A binder for the DUF1090 domain-containing protein of Pseudomonas faces a chemically mixed surface. The target's helices carry lysines and arginines interspersed with glutamates, alongside a stretch of glycines, alanines and larger aliphatic residues. Covering such a site strips water from polar groups, a cost that new interactions must repay. All structures and binding effects described here come from computation rather than measurement.

Target sequence: MKVRSALTLLVTLGLATGTAQAAQPDPGLTGCAAKRSAIENQLEYARKHNNWGEIRGLEKALKENAAHCTDASLKQQREAKIAEAKAEVVERKADLVEAQAKGDKDKITKRERKLAESEAELKQAELELNK

Starting minibinder, 68 residues: SVFRALARKVKAYVRERGLSPNPSAEEIRRFFRELADDDDEDEAERRERRSLRRTYSDEELFQILANA

Folding the sequences together gives this model.
Amino acid sequence: MKVRSALTLLVTLGLATGTAQAAQPDPGLTGCAAKRSAIENQLEYARKHNNWGEIRGLEKALKENAAHCTDASLKQQREAKIAEAKAEVVERKADLVEAQAKGDKDKITKRERKLAESEAELKQAELELNK
Amino acid sequence: SVFRALARKVKAYVRERGLSPNPSAEEIRRFFRELADDDDEDEAERRERRSLRRTYSDEELFQILANA
Repeated sequence: MKVRSALTLLVTLGLATGTAQAAQPDPGLTGCAAKRSAIENQLEYARKHNNWGEIRGLEKALKENAAHCTDASLKQQREAKIAEAKAEVVERKADLVEAQAKGDKDKITKRERKLAESEAELKQAELELNK
Repeated sequence: SVFRALARKVKAYVRERGLSPNPSAEEIRRFFRELADDDDEDEAERRERRSLRRTYSDEELFQILANA
């Protein structure tokens, strides 16, 4: 039984998953209101930590949200992101098939990782659609 | 910070490609596709990038990082 080797690999990967956290909206909000709340929360964090470049970028994003965000335009942007993520999955599948045909074990492993990443991105894009 | 590392990558991309202050949607999508192909991105950078991309459109995130 060699189960210990698999557990060791999983633990090693898990150690790097620390700490950085995107801003989250306040509970109960959706659409542009949620997006504004997330920007405001991230801006609060940036100000607390004196991250001047981040502050500048986020202040501009907050102004653009206030001026231009509609729930309809946000949904359209999210639908476009889903379409792009689907196209990426298709591309990564083709890359894997190519590597398999050549028998290049290192490329097969890399292309399997890239495919899995693209599938995770698609799933996340779909989850964001109605937030 | 991972945010600063991403900001440096955006600024380098703008400089290397001679992009205008308002790049096209295609130029921005290409940046994020190339970033996703980057083998040197570590797990913390990938997690932060994915978390930010959840909140912001690609155009918004690019602009936030370019102005950082």

The first variant carries R53G and Y56F, and predicted affinity decreases. In the starting binder, R53 in helix 3 and Y56 in the following loop make backbone hydrogen bonds to target K81, while Y56 also rests against target I39 and hydrogen-bonds to Q42. The variant cannot be placed reliably. Glycine may loosen the helix, and phenylalanine lacks the hydroxyl, but these effects are not separated.

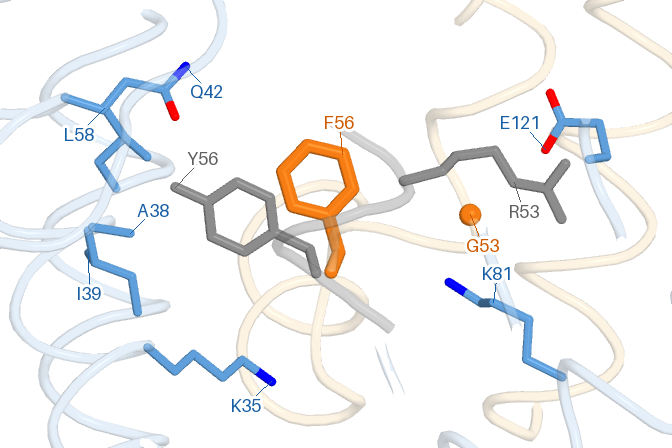
R53G and Y56F overlaid on the earlier pose near target I39, Q42 and K81, with old side chains gray, new ones orange and target residues blue. The close-ups each come from a single predicted structure, whose polar contacts are dashed; only those that persist from model to model count as bonds in the text.

With R33K, D39A and R47T, the binder is inferior to the start by the score. Alanine cannot keep the salt bridge from loop residue D39 to target K110, whereas R33 only grazes target E91 and R47 has no lasting partner. The lost bridge is a plausible cause, though the new binding geometry is uncertain.

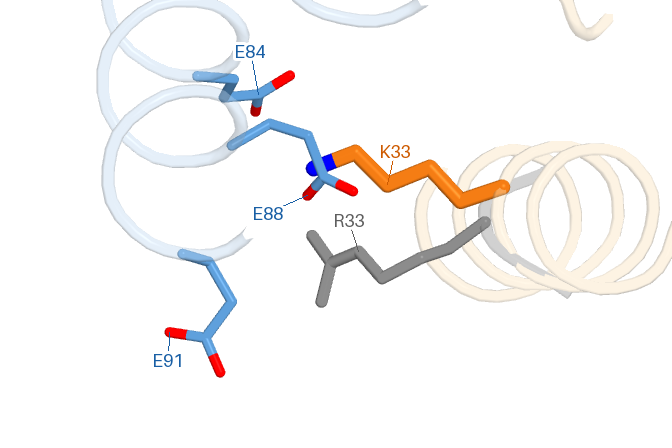
R33K beside target E84, E88 and E91.

R50K, R54A and N67Q leave predicted affinity about the same, and the start is retained. In helix 3, K50 still touches target E117 but loses the arginine's hydrogen bond there and its salt bridge to E121; position 54 remains peripheral. In helix 4, Q67 adds packing against target R56, G57 and K60, which may compensate.

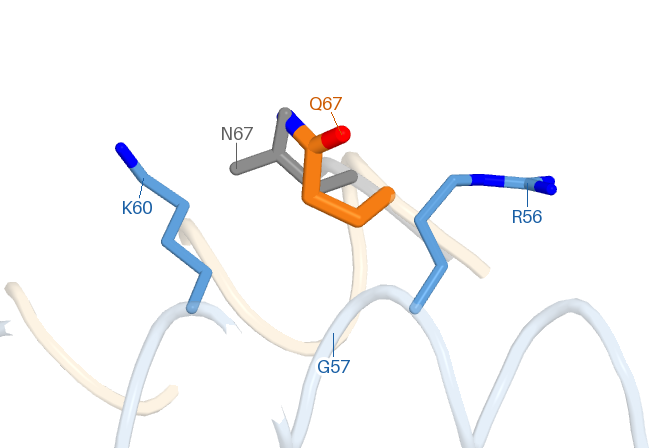
N67Q beside target R56, G57 and K60.

The pair D39W and I64P makes the design far less likely to bind, by the model. Tryptophan removes the charge that pairs with target K110, and proline replaces a helix 4 side chain lying against target G57 and A61. No dependable pose emerges, but proline, lacking an amide hydrogen, could distort that helix.

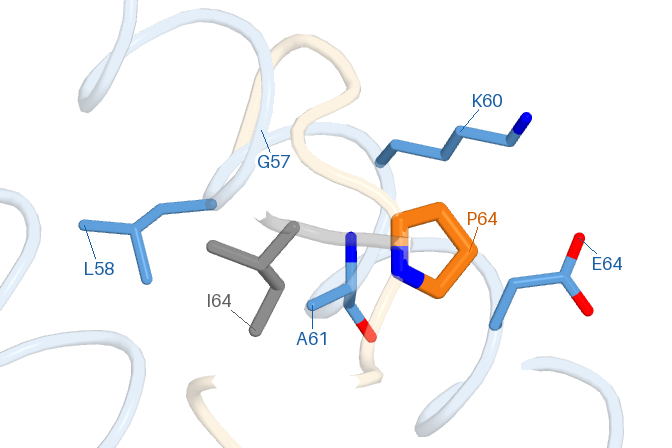
I64P overlaid on the earlier pose near target G57 and A61.

Combining R50L with R54A gives a variant level with the start by the score, and it is set aside. Leucine keeps the packing against target E117 and E121 without arginine's polar bonds, and A54 meets target Q124. Binder R49 and R53 now form salt bridges to those glutamates, suggesting that neighboring arginines can stand in for one another.

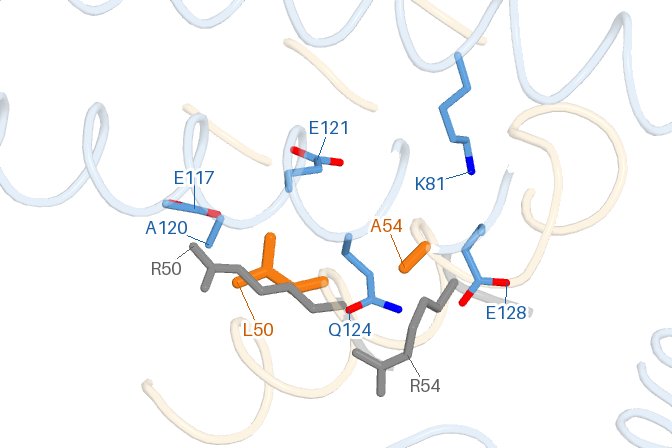
R50L and R54A with target E117, E121 and Q124.

For A44V, R47E and L52A, all in helix 3, predicted affinity decreases sharply. The original residues at most brush the target, and the variant has no trustworthy placement, so the contacts do not explain the loss.

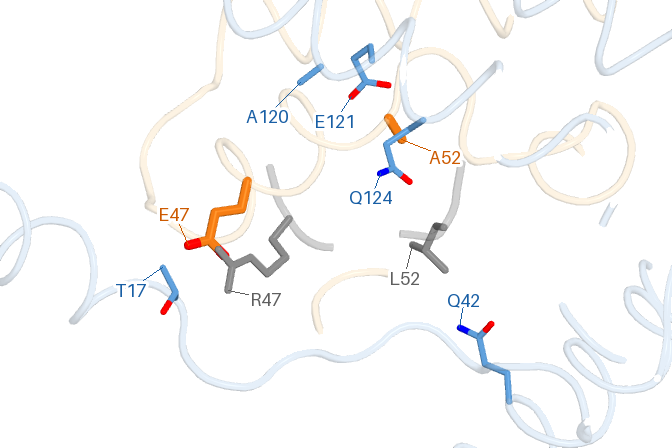
R47E and L52A overlaid on the earlier pose near target Q42, E121 and Q124.

A variant bearing R46K, Y56H and I64S is far inferior by the score. It alters the arginine paired with target E117 and puts more polar groups where the binder covers target I39, G57 and A61. Poorer nonpolar packing is a reasonable inference, although there is no reliable structure to show it.

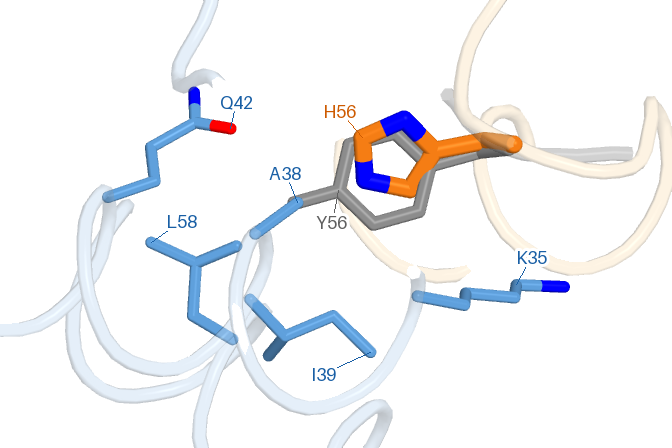
Y56H overlaid on the earlier pose near target I39 and Q42.

With E48Y, T55I and D58K, predicted affinity increases greatly, making this the best design so far. In helix 3, Y48 reaches target A20 and Q21, where glutamate had no stable contact, and I55 settles against target A38, which threonine only skimmed. In helix 4, K58 replaces a like-charge encounter with target E84 by a salt bridge. Added packing and relieved repulsion may both contribute, outweighing the loss of binder Y56's bond to target K81 and the approach of binder R33 to target R92.

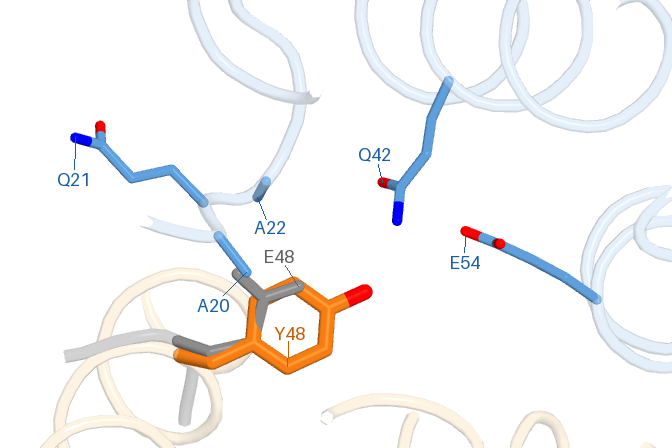
E48Y with target A20, Q21, Q42 and E54.

Adding Y56F and I64V yields a design more likely to bind, by the model, and both mutations are carried forward. F56 gives up the hydrogen bond to target Q42 but extends its packing from I39 to L58 and A61, a nonpolar setting suited to a plain phenyl ring. The smaller V64 keeps only target G57, while binder Y48 gains hydrogen bonds to target Q42 and E54. Y56F also appeared in the first variant, so its accompanying mutations or the background presumably matter.

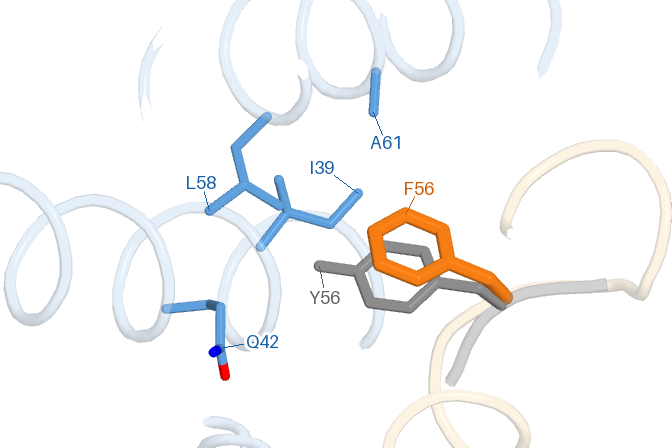
Y56F among target I39, Q42, L58 and A61.

V10A, D42S and L52M produce no clear change in predicted affinity and are not kept. Binder positions 10 and 42 have no persistent contact before or after, and methionine lies against target A22 just as leucine does.

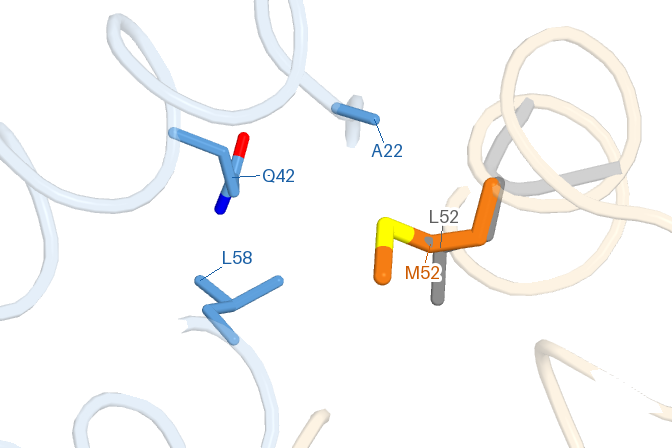
L52M near target A22, Q42 and L58.

When R33Y and D39Q are introduced, the result is far inferior by the score. In the best design so far, R33 in helix 2 pairs with target E91, and D39 with target K107 and R111. Neutral replacements cannot form these salt bridges, which may be why the model finds no convincing pose.

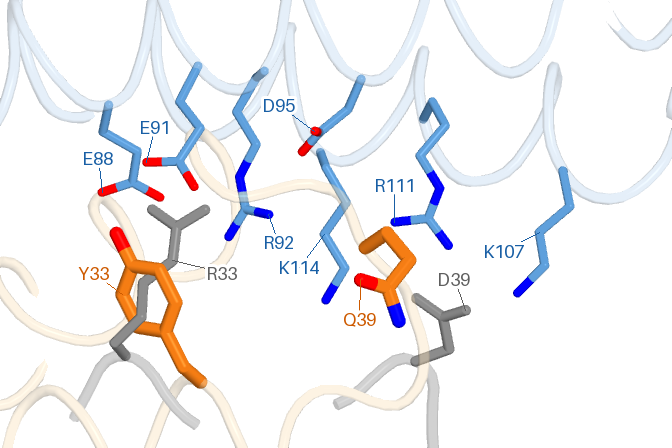
R33Y and D39Q overlaid on the earlier pose near target E91, K107 and R111.

D37Q together with V64I decreases predicted affinity. In helix 2, the salt bridge from D37 to target R92 gives way to a glancing contact, and binder A36 loses its backbone bond to the same arginine. Isoleucine regains target A61, but that packing apparently does not make up for the losses.

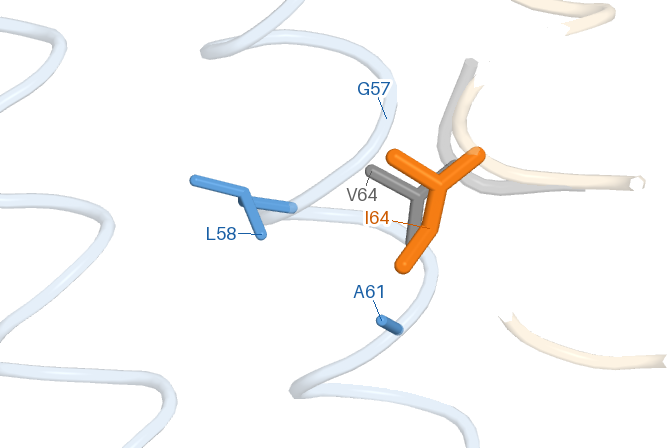
V64I beside target G57, L58 and A61.

The variant with A36S, S51R and L52M is superior by the score and becomes the best design so far. S36 in helix 2 hydrogen-bonds to target R92, where alanine could offer only backbone, and keeps the backbone bond to K114. In helix 3, R51 moves from target Q21 and A22 to A23, and M52 from target A22 to Q42, as binder Y48 lets go of target A20, Q21 and Q42. The gain could reflect the new hydroxyl, the repacking or both.

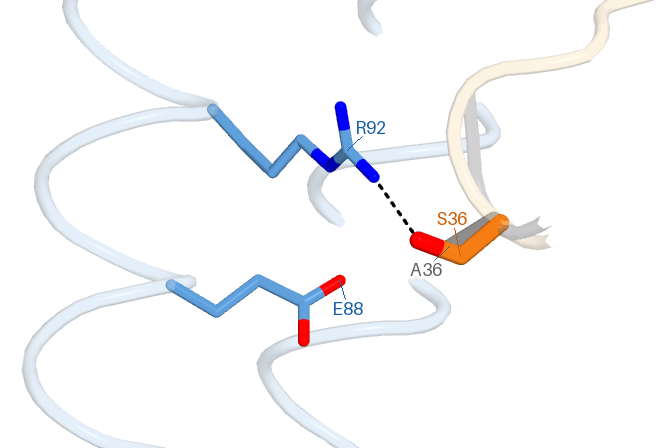
A36S near target E88 and R92.

D39Y, Y48H and R53N leave the binder much less likely to bind, by the model. Y39 forfeits the salt bridge to target R111 and the packing against K110. H48 keeps a hydrogen bond to target E54 but no longer packs there, and N53 preserves the backbone bond to target K81. The loss may therefore lie in side-chain charge and packing.

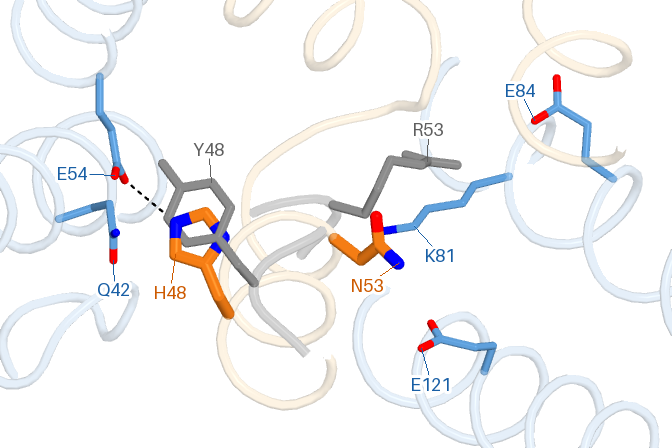
R53N and Y48H with target K81 and E54.

After D37E, I55L and F56L, predicted affinity decreases steeply. The longer E37 ends up near the like charge of target E91 instead of pairing with R92, and binder S36 also loses its bond to that arginine. L55 trades target I39 for Q42, while L56 retains I39 but no longer reaches L58 or A61. Each mutation preserves charge or nonpolar character, so length and shape seem to matter too.

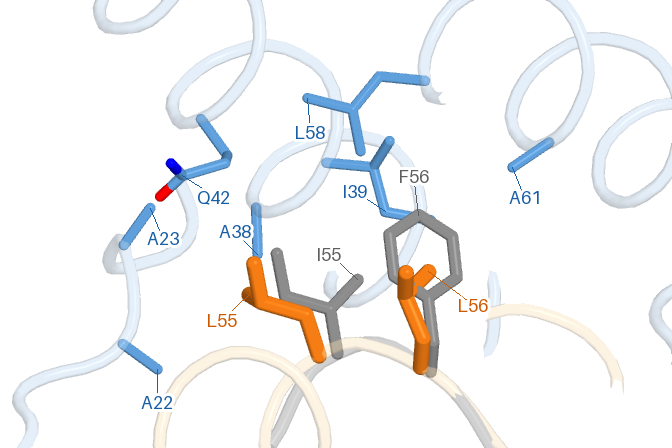
I55L and F56L among target A38, I39, Q42, L58 and A61.

R4D with R51S is about equal by the score to the best design so far, which stays in place. Binder position 4 has no steady partner either way. S51 leaves target A23 for Q21 and A22, hydrogen-bonding to the A22 backbone, which suggests that this target loop accepts either arrangement.

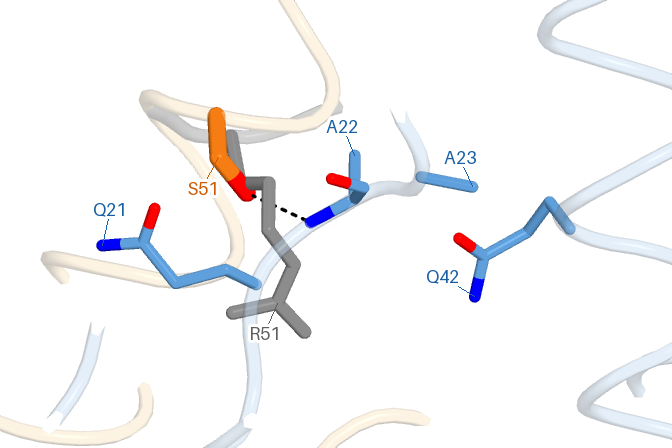
R51S beside target Q21, A22 and A23.

The best design overall carries A36S, E48Y, S51R, L52M, T55I, Y56F, D58K and I64V. Its interface is modelled with confidence, and it is far superior to the start by the score.

Final sequence: SVFRALARKVKAYVRERGLSPNPSAEEIRRFFRELSDDDDEDEAERRYRRRMRRIFSKEELFQVLANA

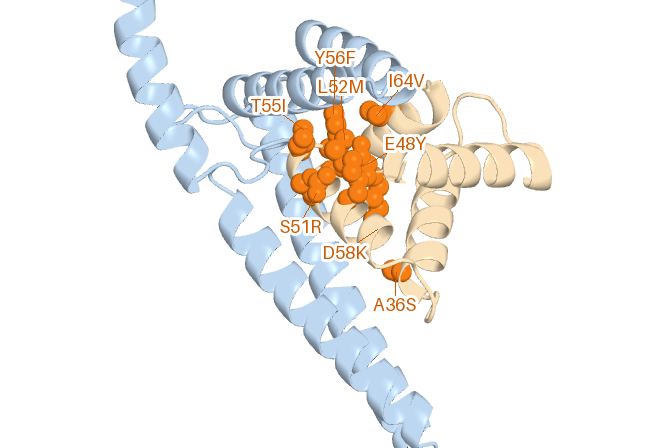
The final complex, with the target pale blue, the binder pale orange and side chains that differ from the start as orange spheres.

The predictions favor a binder that combines a fitted nonpolar patch with locally matched charges. The patch uses a branched aliphatic residue at binder position 55 against target A38 and I39, a phenyl ring at 56 against target I39, L58 and A61, and a compact nonpolar residue at 64 over target G57, with tyrosine at 48 meeting target E54. Acidic binder residues D37 and D39 face target R92 and R111, supported by a small hydrogen-bonding side chain at 36, and binder E60 pairs with target K35. Basic residues at binder positions 33, 50 and 58 answer target E91, E121 and E84, although position 50, like 51, tolerates alternatives.

Because the mutations come in groups, these individual preferences remain inferences. The predictions argue against neutralizing binder D37 or D39, lengthening D37, placing leucines at 55 and 56, putting polar groups in the nonpolar patch, setting an acid beside target E84, or introducing glycine or proline into the contacting helices.